# Mutating a minibinder against a cyanobacterial peptide ABC transporter substrate-binding protein

The target was a peptide ABC transporter substrate-binding protein from Cyanobacteriota.

Target sequence: MAKDCLIEPLNDTQPDSDPTDDRENREPVRIMVVGSRQGITTVVNWLVRLGFAQMADWSDLQRAPNTGQWMRVLTKWLHKN

Starting binder sequence: SSSIAIILIAGSKAFKRFRRRDPKLFRELERGLRKAREAGFEVVEEVAISEDAEEISEVLRKYRGKRVILIYISADDEESRRRFERIFRELRQ

The two are predicted to dock like this:
């Protein structure tokens, strides 16, 4: 029997989070990943590969204030009702 | 073995909004954390913790001196930002 076709999802699905579309119907939630540079890179790559976010949605790597650690930040805009 | 703890901490207000308003996105995060466990990371989920900074600090003290990646989910307002900054100061010890 021929193997079932593995249907790969198309990679053209890109969530479009535009915070300026309708501010009164959206609110932001911040997701911050904090730790070592390598640890953050691992976790962020993971979330991107799984479709949680796109790489471009993450802030650049930056120092977390007053901690000596690093962070990247993602903002997700959630619809109000 | 190299054990890195991934700690997910969410303020209760932000967590309820996240789950209620985008349950698909929340399920994708949970799936990612499950894959992290399969890859050998110690994953600690302390979700729905009060937005009380002292409770969050108590959780983080359990992991003092360990390799930790913190995933922190909060509302994007001034009160939440100040709480986040206080928590980060305590991570420095």
């Amino acid at each position: 029997m021929a193997k079932d076709c593995l249907i790969e999802p198309l990679n053209d699905t890109q969530p479009d989070s535009d915070p300026t579309d309708d501010r009164e119907n959206r609110e932001p939630v911040r997701i911050m990943v904090v730790g070592s540079r390598q640890g953050i890179t691992t976790v962020v790559n993971w979330l991107v590969r799984l479709g949680f976010a796109q790489m471009a949605d993450w802030s650049d790597l930056q120092r977390a204030p007053n901690t000596g650690q690093w962070m990247r930040v993602l903002t997700k805009w959630l619809h109000k009702n | 073995s190299s054990s890195i703890a991934i700690i997910l901490i969410a303020g209760s207000k932000a967590f309820k909004r996240f789950r209620r308003r985008d349950p698909k996105l929340f399920r994708e995060l949970e799936r990612g954390l499950r894959k992290a466990r399969e890859a050998g990371f110690e994953v600690v989920e302390e979700v729905a913790i009060s937005e009380d900074a002292e409770e969050i600090s108590e959780v983080l003290r359990k992991y003092r001196g360990k390799r930790v990646i913190l995933i922190y989910i909060s509302a994007d307002d001034e009160e939440s930002r100040r709480r986040f900054e206080r928590i980060f100061r305590e991570l420095r010890q």

All structures here were computer models of target and binder together, and all binding outcomes were predicted from them rather than measured.

## The binder's third strand and its neighbors

The first variant, L29P+I73L, had lower predicted affinity than the starting binder, which served as the initial working design. Binder L29, in helix 2, had rested against target F52, and I73, in strand 3, against target I31. The variant could not be placed reliably on the target. Proline tends to break helices, but its effect could not be separated from that of I73L.

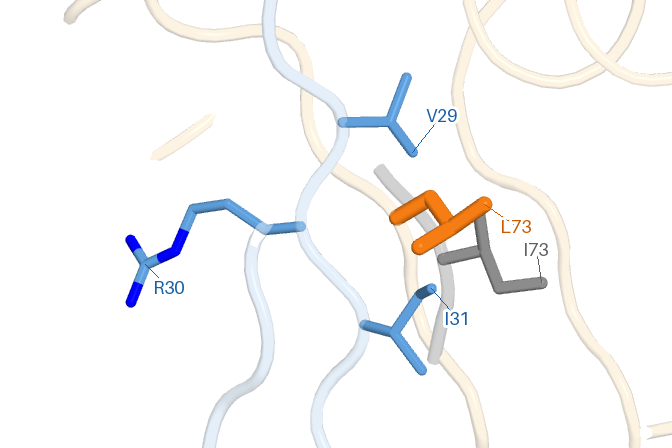
I73L is shown laid onto the earlier pose near target V29, R30 and I31, with the old side chain gray, the new one orange and target residues blue. Dashes in these pictures mark polar contacts in a single prediction; the discussion ignores those that don't recur across predictions.

As a result of I6V+S74E, predicted affinity decreased. Binder I6, in strand 1, had grazed target V43 and W46, while S74, in strand 3, had shared a backbone hydrogen bond with target R30. The model gave no dependable arrangement for this variant, so the effects of the shorter hydrophobic side chain and the added charge remained unresolved.

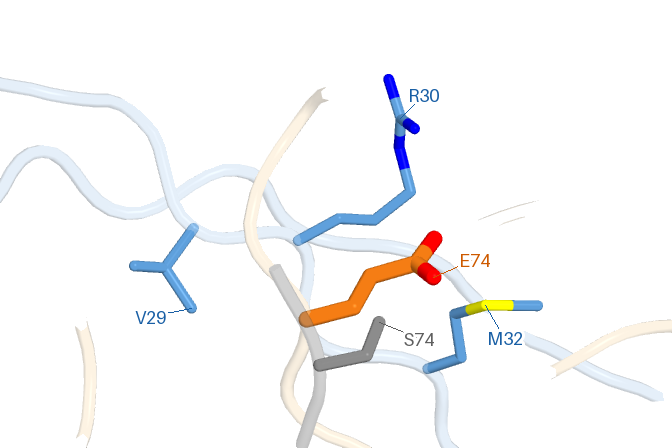
S74E is shown with target V29, R30 and M32.

V68N+S74N+F84Y likely disfavored complex formation, according to the prediction. Binder V68, in strand 3, had lain loosely beside target V34 and G35, and F84, in helix 4, had covered target M32, V34 and M71. Adding polar groups near this hydrophobic surface may have been costly, but the complex was too uncertain to show this, or whether position 74 still paired with R30.

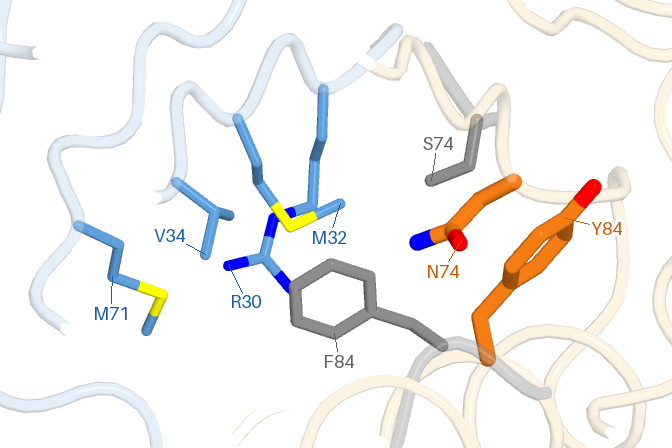
F84Y and S74N are laid onto the earlier pose near target R30, M32, V34 and M71.

Relative to the working design, predicted affinity fell following I73W+S74D. These mutations put a large ring where the binder had met target I31 and an acid where it had paired with target R30. Either might have disturbed the adjoining strands, although no trustworthy pose emerged to test the idea.

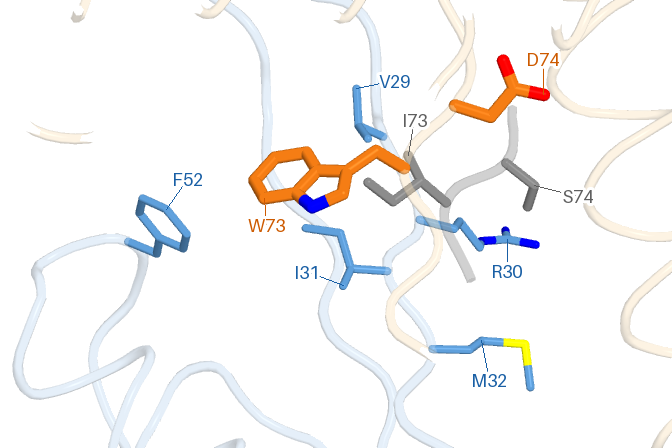
I73W and S74D are shown with target V29, R30, I31, M32 and F52.

With R17I+L29Y, computed affinity dropped. Binder R17, in helix 1, had formed a salt bridge with target E27, which isoleucine could not supply. Tyrosine also brought a larger side chain to the position facing target F52. The variant's placement was uncertain, and neither mutation could be singled out.

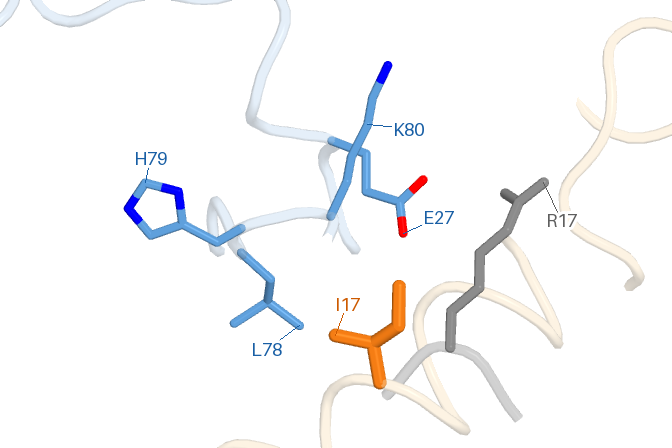
R17I is shown with target E27, L78, H79 and K80.

I69E+R92Y was predicted to disfavor complex formation. Binder I69, in strand 3, had lain over target G35 and G39, a surface offering little to compensate a charge. R92, in helix 4, had contacted target N66 and T67 and hydrogen-bonded to the N66 backbone. Again the pose was unreliable, and the starting binder remained the working design.

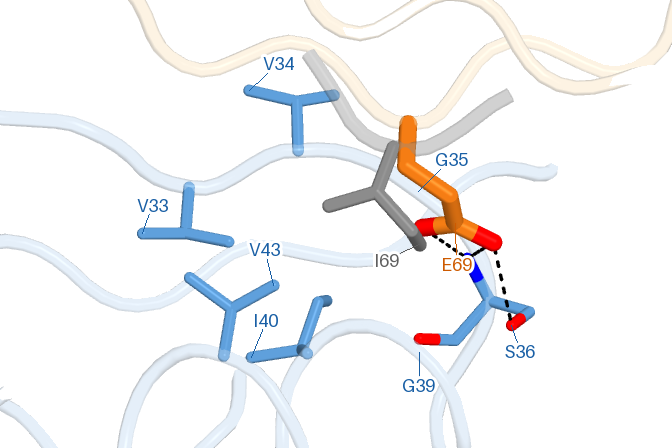
I69E is shown with target residues including V34, G35, G39 and V43.

## The target's loops and helical face

Predicted affinity following E28K+F88L rose sharply over that of the working design. In binder helix 2, E28 had only skirted target G51 and F52, whereas K28 settled against both and hydrogen-bonded to the G51 backbone. Lysine can donate such a bond, which a charged glutamate cannot.

In helix 4, F88 had met target V34, A64 and T67; L88 met V34, P65 and T67, and binder L70 gained contact with V34. Either mutation could have contributed, and both were carried into the new working design.

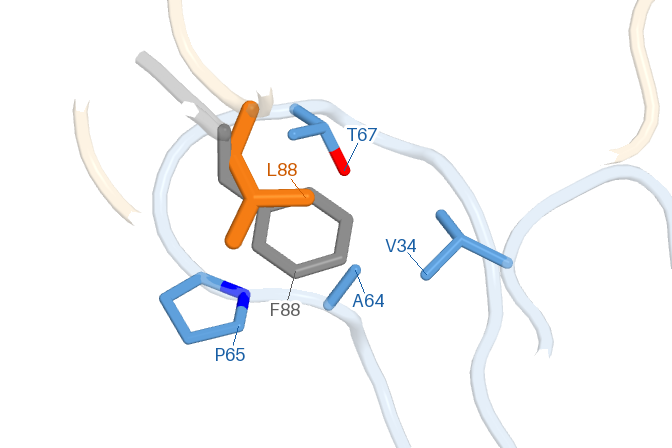
F88L is shown with target V34, A64, P65 and T67.

As a result of I6E, predicted affinity decreased steeply. The light contact of binder I6 with target V43 and W46 disappeared and the binder shifted. Some hydrophobic contacts formed elsewhere, but binder A36 left target W46, F84 left target V34, and D76 lost its salt bridge with target R30. So large an effect from a marginal contact suggested that I6 helped support the binder's own fold, a role poorly suited to a charge.

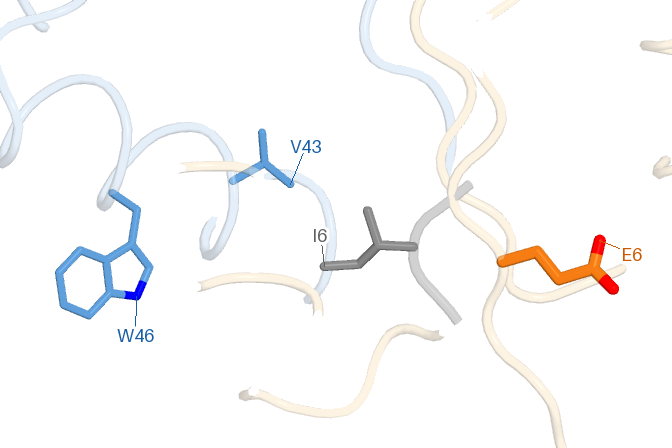
I6E is shown with target V43 and W46.

L88M likely left complex formation essentially unaffected in the model. Methionine retained target V34 and P65 but not T67. Binder F84 gained contact with P65, while L70 lost V34. A flexible hydrophobic chain apparently served about as well as leucine, and the working design kept L88.

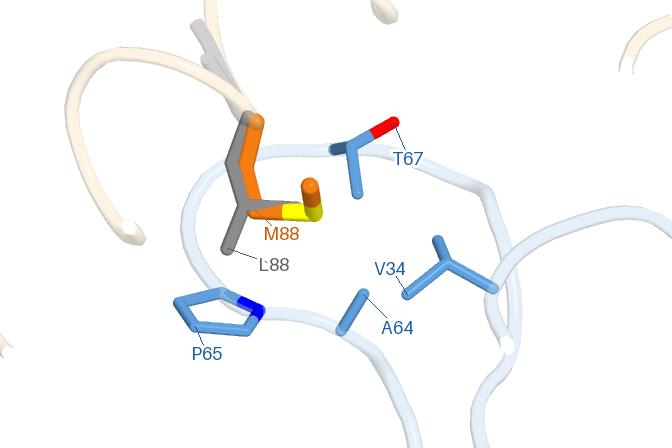
L88M is shown with target V34, A64, P65 and T67.

## The paired strands and flanking helices

Against the working design, computed affinity fell greatly following A39L+I69P+S74P. In binder helix 2, L39 only brushed target T42 and W46, where alanine had fitted against W46. P69 gave up isoleucine's contacts with target G39 and V43, and P74 touched target R30 without the backbone hydrogen bond.

The binder shifted, and the backbone bonds from its L70 and Y72 to target V34 and M32 also vanished. Proline lacks an amide hydrogen and fits strands poorly, so it plausibly undid the pairing, though no mutation was tested alone.

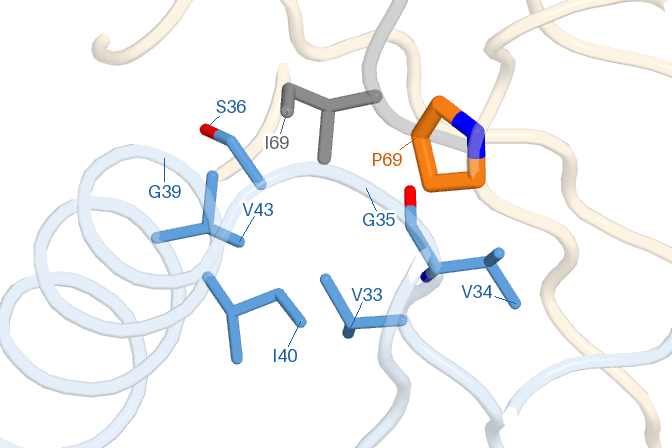
I69P is shown with target residues including V34, G35, G39 and V43.

R17N+R21Y+I71P resulted in a large decrease in predicted affinity. Both arginines in binder helix 1 had formed salt bridges with target E27. N17 made no lasting contact, while Y21 stayed against target L78, H79 and K80 but lost the salt bridge and a hydrogen bond to the H79 backbone. In strand 3, P71 left target V43, and neighboring L70 lost its backbone bond to target V34 as the binder moved. Lost charge pairing and a distorted strand were both plausible causes.

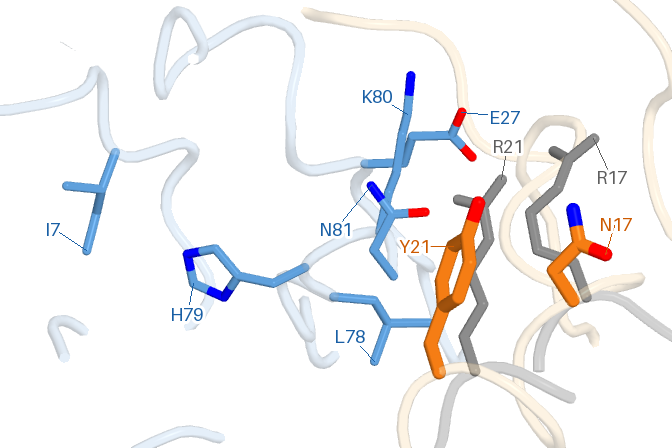
R21Y and R17N are shown with target residues including E27, L78, H79 and K80.

S74E+L88F was predicted to disfavor complex formation strongly. Binder E74 formed a salt bridge with target R30 in place of the backbone bond, but F88 held none of leucine's target contacts. In the shifted complex, binder F84 also lost target V34 and M71. The new charge pair thus came with a loosening of the hydrophobic contacts of helix 4.

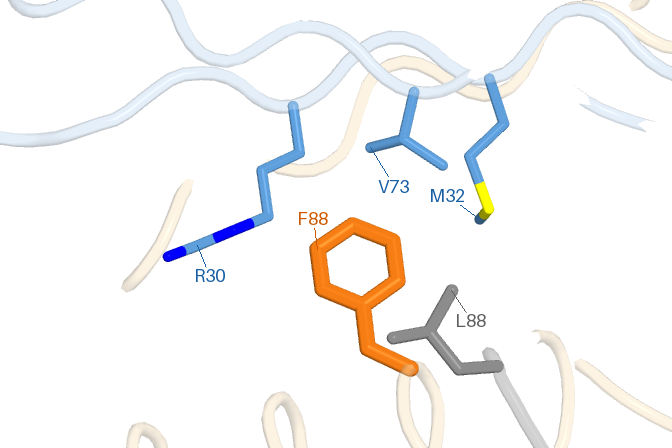
L88F is shown with the old binder laid onto the new pose, near target R30, M32 and V73.

Predicted affinity following L29Y+Y72V was far below that of the working design. Binder Y29 still met target F52, and V72, in strand 3, retained both the backbone bond and the contact with target M32. The losses lay elsewhere: binder L25, A36 and F84 parted from target K76, W46 and M71, respectively, while K35 and F41 made new contacts. The changes in side-chain size may have altered the fit indirectly, but the local contacts did not explain the result.

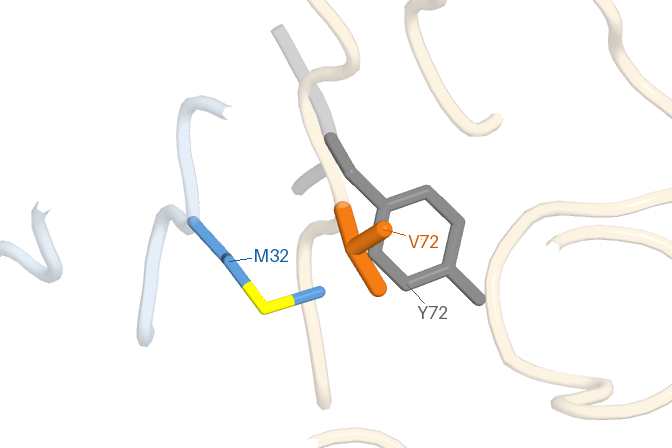
Y72V is shown with target M32.

## Side chains around the strand pairing

As a result of A14V, predicted affinity increased. Binder A14, in helix 1, had made no persistent contact with the target, whereas valine reached target V29. Its extra methyl groups probably filled a small hydrophobic gap, and no contact was lost elsewhere. V14 joined the working design.

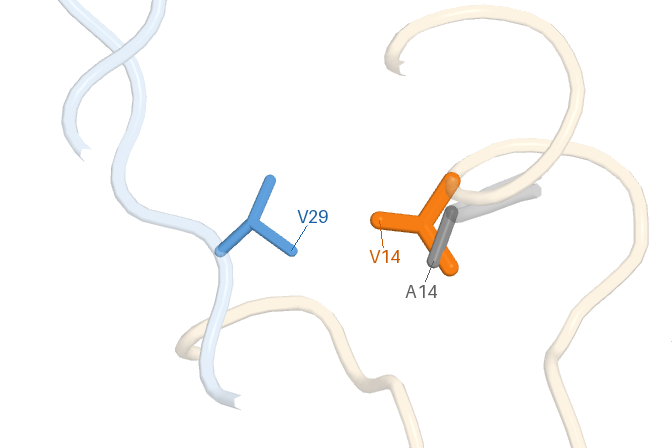
A14V is shown with target V29.

S74E alone likely disfavored complex formation in the model. The backbone bond to target R30 survived, no salt bridge accompanied it, and binder K35 lost contact with target L50. These contacts offered no clear explanation, but they showed that placing an acid beside an arginine did not guarantee a useful charge pair. S74 was retained.

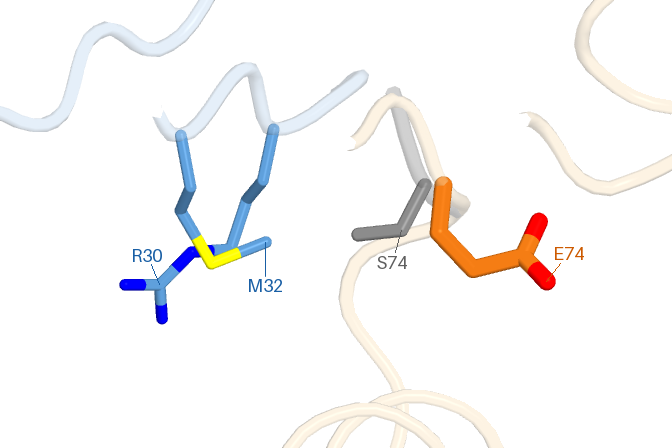
S74E is shown with target R30 and M32.

With the working design as reference, predicted affinity dropped sharply following L88Y. Tyrosine kept target V34 but lost T67, and binder L70 also lost V34. New contacts between binder R21 and target H79 did not compensate. Together with the leucine, methionine and phenylalanine variants, this suggested that the site suited an aliphatic chain better than a rigid aromatic ring.

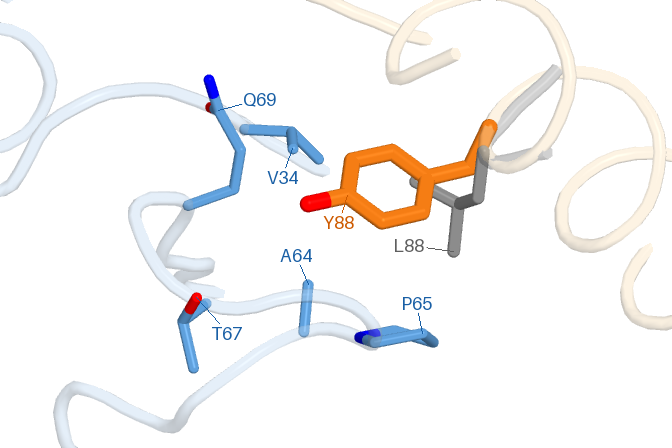
L88Y is shown with target V34, A64, P65, T67 and Q69.

After S74A, computed affinity held about level. Alanine preserved the backbone bond to target R30, and binder L88 merely exchanged target T67 for A64. The serine hydroxyl therefore seemed dispensable. Small size may have mattered more, since every variant with a larger residue here had fared worse, though mostly alongside other mutations. The working design was unchanged.

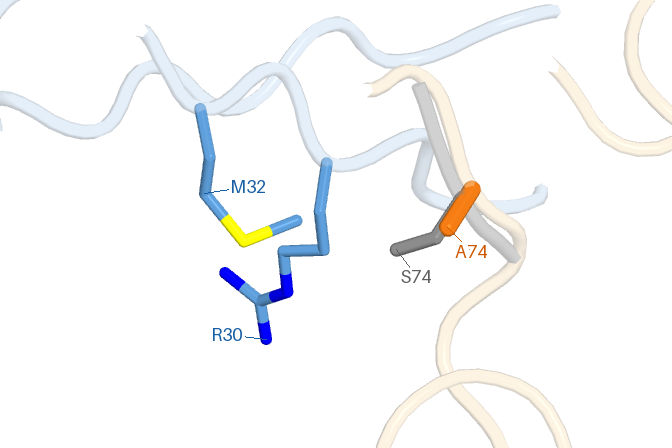
S74A is shown with target R30 and M32.

## The margins of the interface

V68N+L91A was predicted to disfavor complex formation substantially. Binder V68 and L91, the latter in helix 4, had both lain at the fringe of target V34. N68 remained there, while A91 lost touch. The binder shifted, losing the salt bridge from R21 to target E27 and the hydrogen bond from K28 to target G51. These distant losses suggested that one or both hydrophobic residues had helped hold the binder in shape.

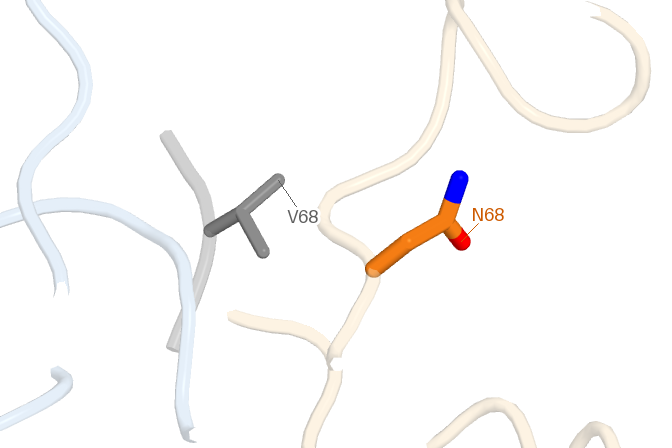
V68N is shown with the old binder laid onto the new pose and no target residue near enough to draw.

Predicted affinity following G32A+E55R+R92G increased over that of the working design. In binder helix 2, G32 had only grazed target L50, whereas A32 rested against target L47; alanine also favors helices more than glycine does. Position 55, in helix 3, had no stable target contact with either charge, and position 92, by now only loosely beside target N66 and T67, stayed that way. G32A offered the clearest structural explanation but was not tested alone. All three mutations were kept.

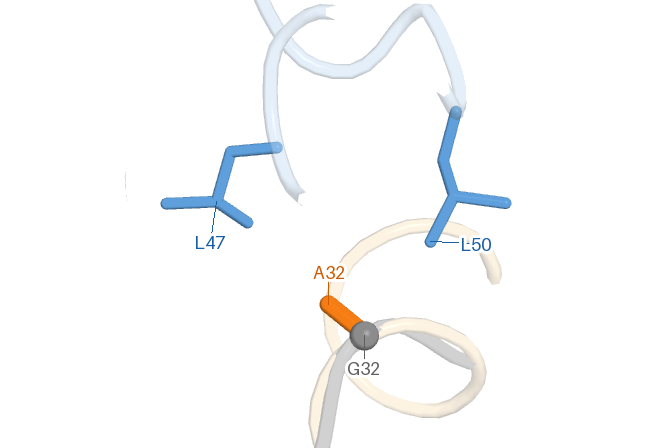
G32A is shown with target L47 and L50.

## What the predictions favor against this target

That last variant was the best overall. It carried A14V, E28K, G32A, E55R, F88L and R92G, had a confidently modeled interface, and was predicted to bind far better than the starting design.

Final binder sequence: SSSIAIILIAGSKVFKRFRRRDPKLFRKLERALRKAREAGFEVVEEVAISEDAERISEVLRKYRGKRVILIYISADDEESRRRFERILRELGQ

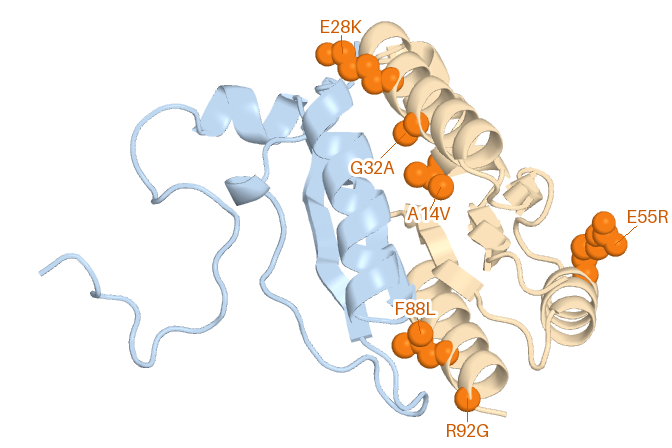
The final complex is shown with the target pale blue, the binder pale orange and side chains that differ from the start as orange spheres.

The predictions favored an intact strand pairing, with binder L70, Y72 and S74 bonded through their backbones to target V34, M32 and R30. Serine or alanine suited position 74. Hydrophobic side chains surrounded this pairing: binder I69 met target G39 and V43, I73 met I31, and F84 covered M32, V34 and M71. Leucine or methionine suited binder position 88, beside target V34 and P65, and valine was preferred to alanine at position 14, beside target V29.

In the best model, binder A32, A36 and A39 fitted against target L47 and W46, while F18, L25 and L29 gathered around target F52. Positive side chains supplied polar contacts, R17 and R21 with target E27 and K28 with the target G51 backbone, and binder D76 paired with target R30. These features belonged to the favored design, although their separate contributions were not established.

The predictions argued most directly against glutamate at binder positions 6 and 74 and tyrosine at 88. Variants combining several mutations also counseled against proline in strand 3 or helix 2, and against making hydrophobic residues at the margins smaller or polar.